# Mutants of a minibinder against a PadR domain protein

The target is the transcription regulator PadR N-terminal domain-containing protein from Bacillales.

Target sequence: MNPLSETTYLVLLALYDEPLHGYGIIKSIEDLSEGSMLIAPGTLYGVLNNLQKQRLIEMVEKETDKRKKKTYCLTEYGKEILRAEYERFLQMARLTEKKQIGK

Starting binder sequence: RGINDMNDSQTIIAGKRLIAKLAKEYPDEVEDMQRFTYKGVKKENGEVTEADFYADMIAFLQDFIEEDDFQDILNSV

Here is the predicted structure of the unmutated complex.
Amino acid sequence: MNPLSETTYLVLLALYDEPLHGYGIIKSIEDLSEGSMLIAPGTLYGVLNNLQKQRLIEMVEKETDKRKKKTYCLTEYGKEILRAEYERFLQMARLTEKKQIGK
Amino acid sequence: RGINDMNDSQTIIAGKRLIAKLAKEYPDEVEDMQRFTYKGVKKENGEVTEADFYADMIAFLQDFIEEDDFQDILNSV
Repeated sequence: MNPLSETTYLVLLALYDEPLHGYGIIKSIEDLSEGSMLIAPGTLYGVLNNLQKQRLIEMVEKETDKRKKKTYCLTEYGKEILRAEYERFLQMARLTEKKQIGK
Repeated sequence: RGINDMNDSQTIIAGKRLIAKLAKEYPDEVEDMQRFTYKGVKKENGEVTEADFYADMIAFLQDFIEEDDFQDILNSV
């Protein structure tokens, strides 16, 4: 399986806890990255389209007071992919710790 | 119609129309998006042109409008 791009990983991470609309995803990524990752809306919606095609996310209409909003949520497969990539990061960190580069 | 099929003038007009349509229904969201976009969720160099601002607003607001209404706005320009 190919590694996820950083942008793709952050999108999946932003959706981990709850469905979000695209604006909410961008705000979540900015907050999670403390401003170091600024994603253009066009880039975001391209990523969302690809993730839908891969069935890692799905679009759901969430009903509010007046109108349904289009929101995105992780599928179970999307959660599996996110966890697998997180475990890959942990393994790389373990290998790096053997070299004690931070000490 | 796609967002990328519009020139700068069309993008600005469509963005203003979309904001006008949705601001009454989603006043807090539209205001927050405007502030966020103006402050610099932006492309390189930290500057936002008027067309870039409205392109970003259209991208954000497309999730808040039914597809038929969205296409009506895009086709009006």

All structures and binding changes are computed predictions, not measurements.

## Y26W, D32F and Q62F

The starting binder, which serves as the first template, is altered by Y26W, D32F and Q62F. Its loop residue Y26 rests against target R67 and K69, D32 in helix 2 hydrogen-bonds to target Y23 and pairs with target K27, and Q62 in helix 3 lies on target Y45. The mutations loosen its predicted grip.

The mutant cannot be placed reliably on the target. Losing the polar bonds of D32 is a plausible cause, although no mutation is isolated.

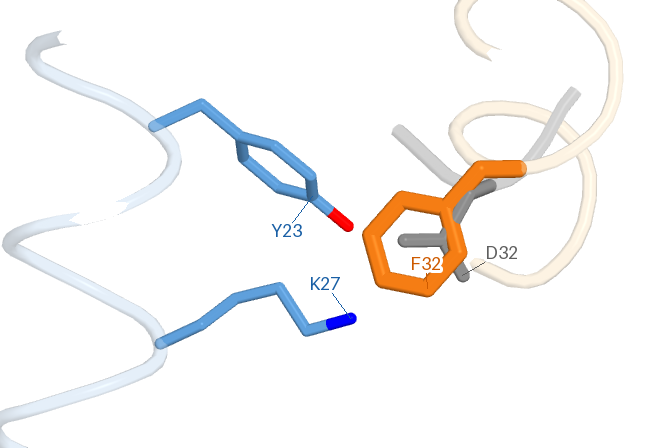
D32F overlaid on the template's pose near target Y23 and K27, with the old side chain gray, the new one orange and target residues blue. These views use one predicted model apiece and draw its polar contacts as dashes; the text counts only contacts that most of the models share.

## M33D

Binder M33, in helix 2, packs against target Y23. The M33D mutant is predicted to be a far weaker binder than the template.

No dependable binding geometry emerges. A short, charged aspartate probably cannot replace the nonpolar surface that methionine offers the tyrosine ring.

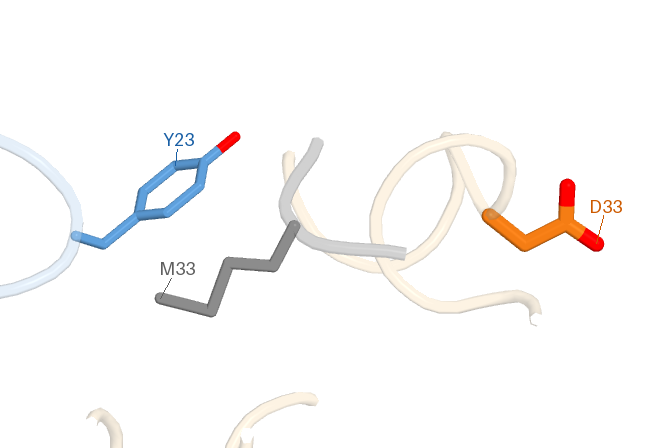
M33D overlaid on the template's pose beside target Y23.

## F64T

Binder F64, in helix 3, lies against target H21 and K69. Carrying F64T, the binder is severely impaired in modelled binding relative to the template.

Its position on the target becomes uncertain. Threonine is likely too small to cover the histidine ring and the lysine's carbon chain as phenylalanine does.

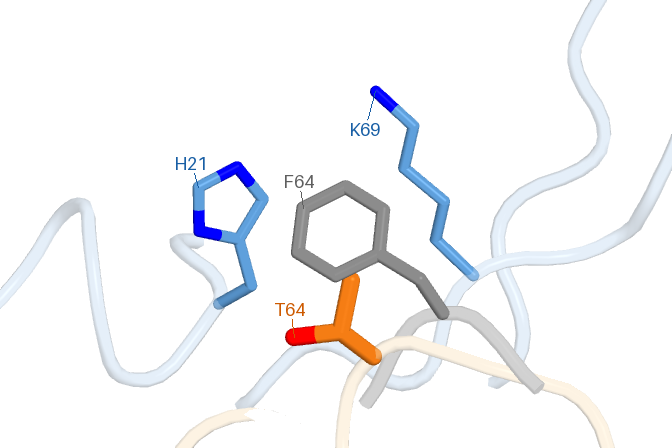
F64T overlaid on the template's pose beside target H21 and K69.

## A59F

Binder A59, in helix 3, touches target Y45 and hydrogen-bonds to it through the backbone. Predicted affinity following A59F turns out much higher.

F59 keeps those interactions and also reaches target P41 and G42. The ring appears to cover a surface that a methyl group leaves open, since glycine permits close approach and proline offers a nonpolar face. This mutant becomes the template.

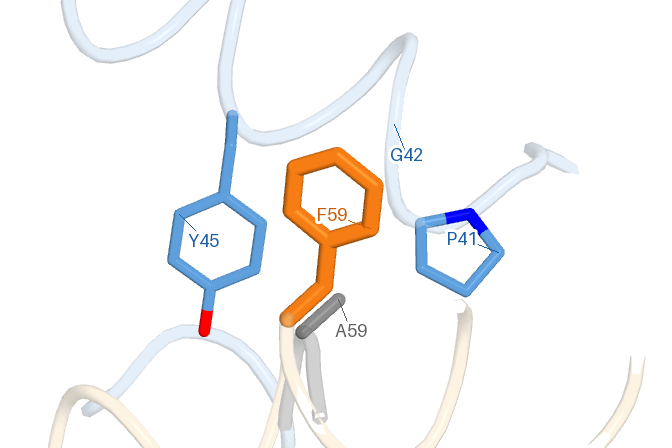
A59F with target P41, G42 and Y45.

## F60L

The binder is altered by F60L in helix 3, where phenylalanine contacts target G22, Y23, I26 and P41. Its predicted grip stays about as it was.

L60 retains target Y23 and P41, while binder D32 loses its salt bridge to target K27 and binder F36 leaves target E30. A smaller hydrophobic side chain seems sufficient here. The template is unchanged.

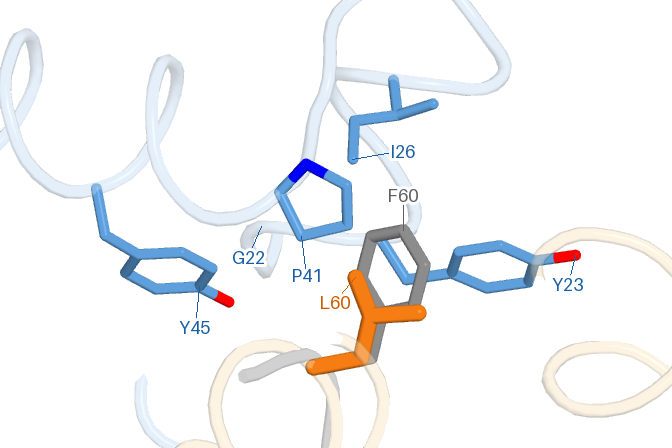
F60L with target G22, Y23, I26, P41 and Y45.

## F64V

Valine replaces the binder ring that meets target H21 and K69. The F64V mutant is computed to be a much weaker binder than the template.

V64 reaches only target K69, which binder Y26 no longer touches. As with threonine, a short, branched side chain probably underfills this site, and it is also less suited to a helix.

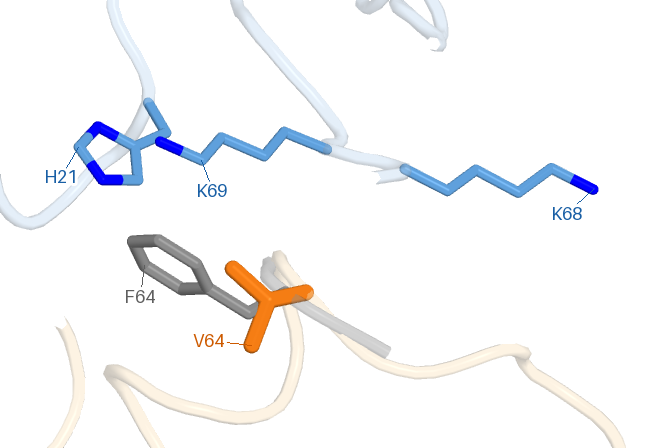
F64V with target H21, K68 and K69.

## M33V

This mutation shortens the binder methionine that lies on target Y23 while keeping the position nonpolar. Carrying M33V, the binder is impaired in predicted binding relative to the template.

V33 still touches target Y23, but binder F60 loses contact with target G22. Taken with M33D, this suggests that methionine's length and flexibility matter alongside its hydrophobicity.

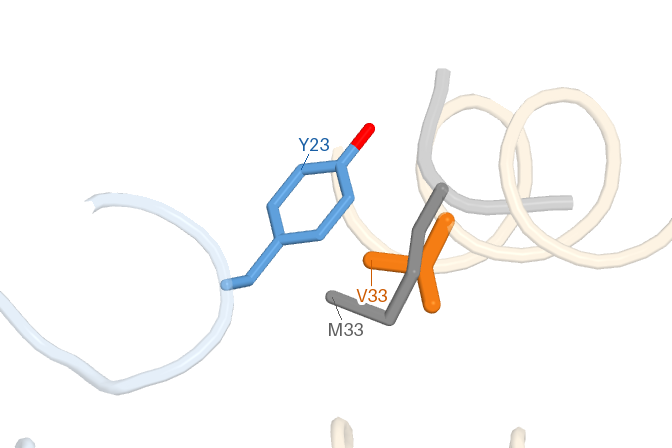
M33V with target Y23.

## E44V, F60Y and D63N

Binder E44, in helix 2, has no persistent target contact, and F60 sits against target G22, Y23, I26 and P41. Binder D63, in helix 3, touches target H21, Y45 and K70, and hydrogen-bonds to target Y45, Y72 and the backbones of G22 and K70. Computed affinity following E44V, F60Y and D63N turns out far lower.

The complex is too uncertain for contacts to be assigned. Asparagine may disrupt the bonds accepted by D63, or the added hydroxyl at position 60 may fit poorly, but these effects cannot be separated.

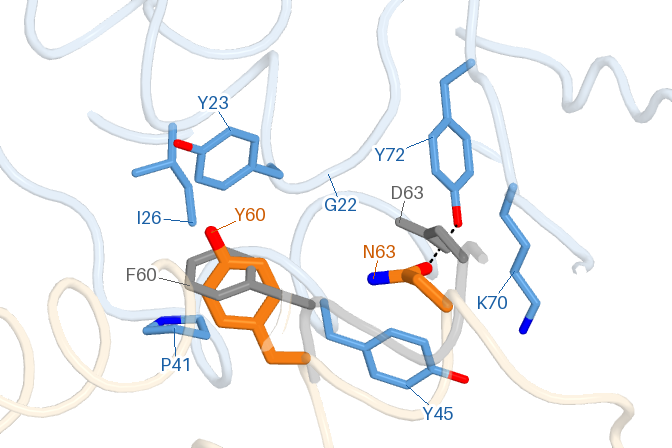
D63N and F60Y with target G22, Y23, I26, P41, Y45, K70 and Y72.

## Y26Q

The binder is altered by Y26Q, which removes the loop ring resting on target R67 and K69. Its modelled grip remains essentially the same.

Q26 only grazes those residues, so the tyrosine's packing appears to contribute little. The mutation is not carried forward.

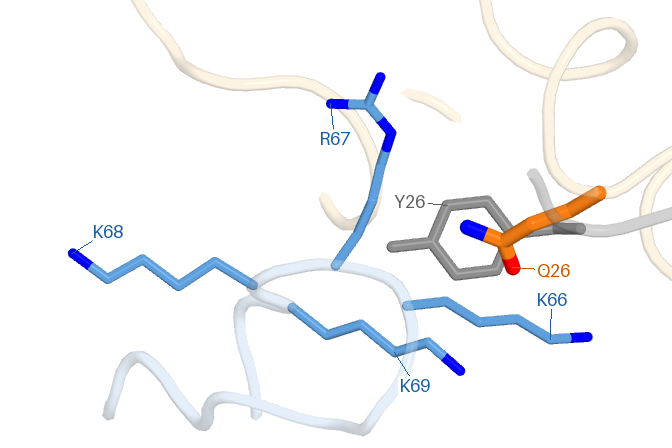
Y26Q with target K66, R67, K68 and K69.

## E47G, F60L and F64V

Binder loop residue E47 makes no lasting target contact. F60 meets target G22, Y23, I26 and P41, and binder F64 meets target H21 and K69. The mutant combining E47G, F60L and F64V is expected to be a weaker binder than the template.

G47 stays clear of the target, L60 keeps target Y23 and P41, and V64 touches target H21 and K69. Binder E29 gains a salt bridge to target R67, while binder Y26 loses target K69. The single mutants point to F64V as the likely liability, perhaps softened here by the new bridge.

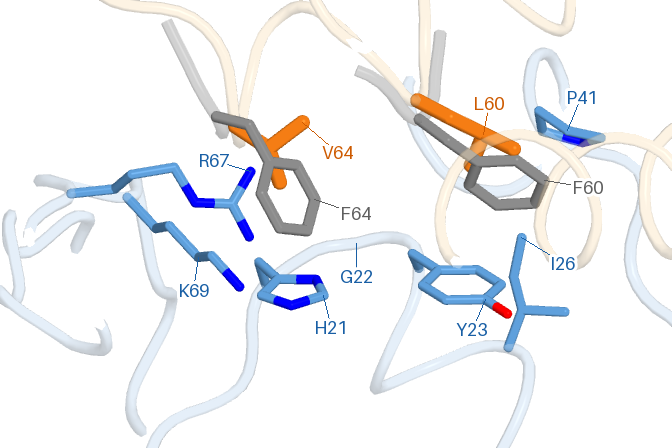
F60L and F64V with target H21, G22, Y23, I26, P41, R67 and K69.

## Q62I

Binder Q62 lies along target Y45. Carrying Q62I, the binder is greatly impaired in predicted binding relative to the template.

I62 still contacts target Y45, and binder F60 loses target G22. These small changes do not explain so large an effect.

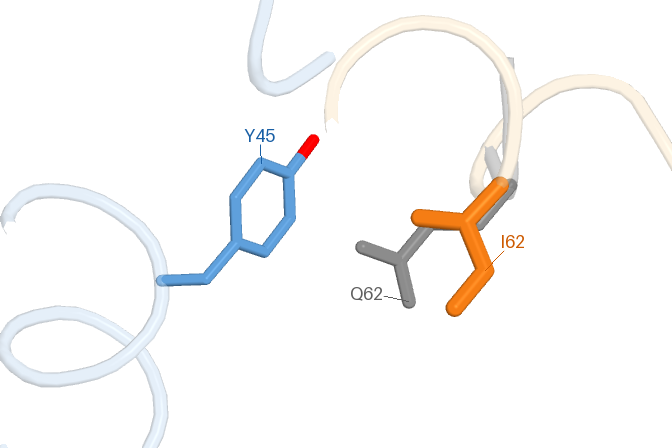
Q62I with target Y45.

## E29D, D32N and F64R

In binder helix 2, E29 forms a salt bridge with target K69, and D32 bonds to target Y23 and K27. Binder F64 covers target H21 and K69. Modelled affinity following E29D, D32N and F64R turns out much lower.

D29 hydrogen-bonds to target Y23 and N32 merely rests on it, with neither keeping its salt bridge. R64 retains the old neighbours but brings positive charge close to target K69. Binder Y26 and F36 lose target K69 and E30, respectively. Poorer charge matching with the target lysines is a likely combined cause.

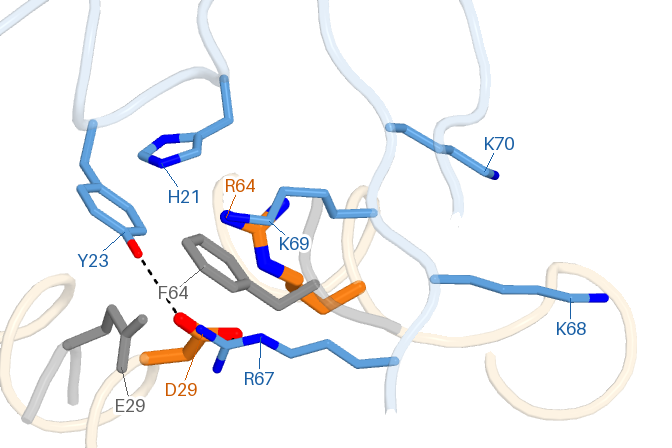
F64R and E29D with target H21, Y23, R67, K68, K69 and K70.

## Y26D

The binder is altered by Y26D, placing an acid where tyrosine leans on target R67 and K69. Its predicted grip is left roughly as it was.

D26 finds no stable partner despite the nearby positive charges. Binder M33 gains a backbone hydrogen bond to target Y23, and binder F64 gains one to target R67 while also touching target Y23. Position 26 again seems tolerant, and the template keeps tyrosine.

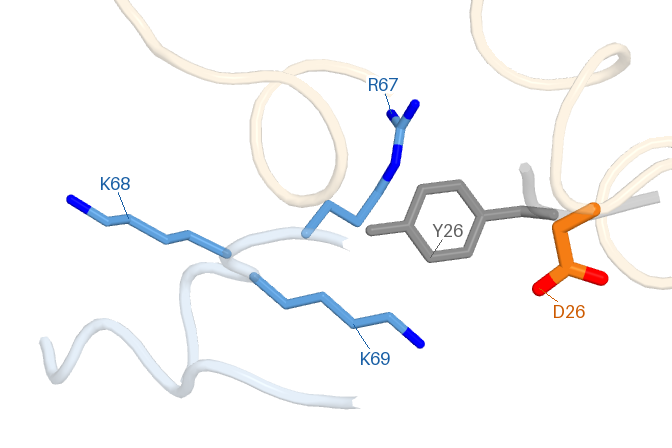
Y26D with target R67, K68 and K69.

## D32N, M33E and F64Y

Binder D32 and M33 engage target Y23, with D32 also pairing with target K27, while binder F64 lies on target H21 and K69. The mutant bearing D32N, M33E and F64Y is predicted to be a far weaker binder than the template.

It adopts no trustworthy pose. Charge at position 33 may be harmful, as M33D suggests, though the other mutations could contribute.

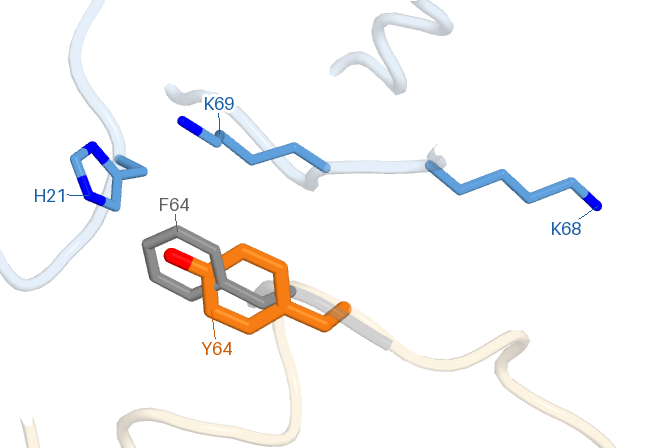
F64Y with target H21, K68 and K69.

## F36W, G40L and D56M

In binder helix 2, F36 contacts target Y23, I26, K27 and E30, whereas G40 has no consistent partner. Binder D56, in helix 3, touches target P41. Carrying F36W, G40L and D56M, the binder is impaired in computed binding relative to the template.

W36 loses target I26, L40 reaches target L38 and P41, and M56 stays on target P41. Binder M33 adds a backbone hydrogen bond to target Y23. Tryptophan may be too bulky to settle against target I26, but the contacts leave the cause open.

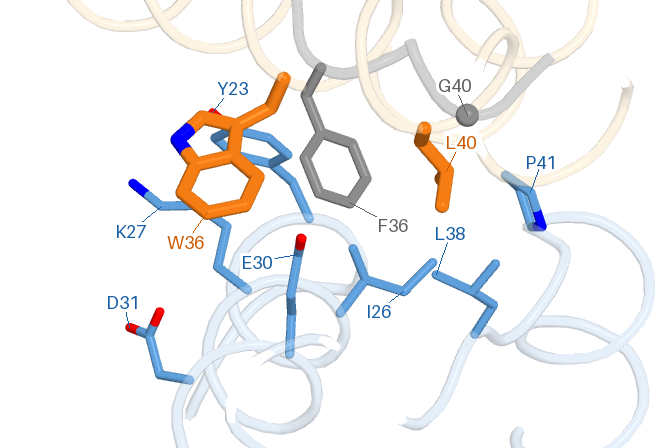
F36W and G40L with target Y23, I26, K27, E30, D31, L38 and P41.

## M6L, F36L and F60L

Binder loop residue M6 has no regular target contact. F36 lies on target Y23, I26, K27 and E30, and binder F60 on target G22, Y23, I26 and P41. Predicted affinity following M6L, F36L and F60L turns out higher.

L6 remains off the interface, L36 keeps the same neighbours, and L60 gives up only target I26. Binder E29 now touches target Y23, and binder R35 pairs with target E30 while nearing the like-charged target K27. Binder Y26 and F59 lose target R67 and P41, respectively, and binder D32 loses its backbone bond to target Y23.

The smaller leucines may let helix 2 settle more favorably. F60L alone makes little difference, so the gain presumably involves another mutation or the combination. All three are kept.

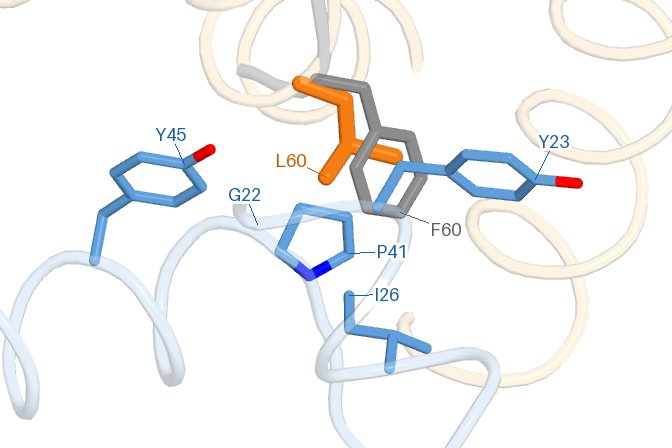
F60L with target G22, Y23, I26, P41 and Y45.

## The design with M6L, F36L, A59F and F60L

The best design in the series carries these four mutations and is predicted to bind far more strongly than the start, with a confidently modelled interface.

Final binder sequence: RGINDLNDSQTIIAGKRLIAKLAKEYPDEVEDMQRLTYKGVKKENGEVTEADFYADMIFLLQDFIEEDDFQDILNSV

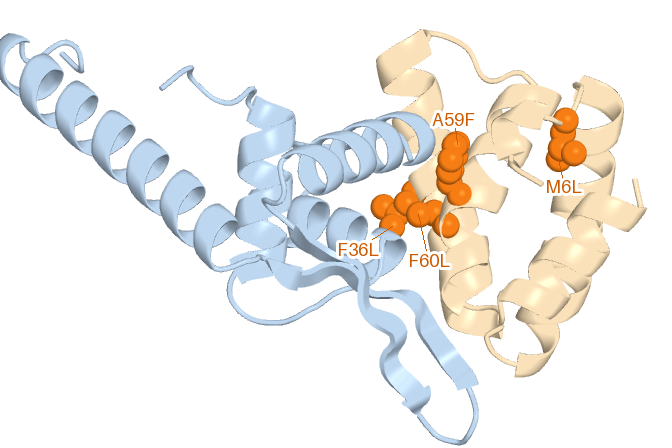
The whole final complex, with the target pale blue, the binder pale orange and side chains that differ from the start shown as orange spheres.

For this target, the predictions favor a hydrophobic face on binder helices 2 and 3. The clearest gain comes from phenylalanine at position 59, over target G42 and Y45. Phenylalanine is also preferred at 64, against target H21 and K69, as are methionine at 33, on target Y23, and glutamine over isoleucine at 62. Position 60 accepts leucine or phenylalanine, and the best design pairs leucine there with leucine at 36. Loop position 26 tolerates polar replacements.

The favored designs keep binder D32 beside target Y23 and K27, and binder D63 bonded to target G22, Y45 and K70, although these acids are only ever mutated alongside other residues. The predictions argue against short, branched side chains at 33 and 64, isoleucine at 62 and negative charge at 33. With less certainty, they also disfavor neutralizing D32 or D63, or placing positive charge next to target K69.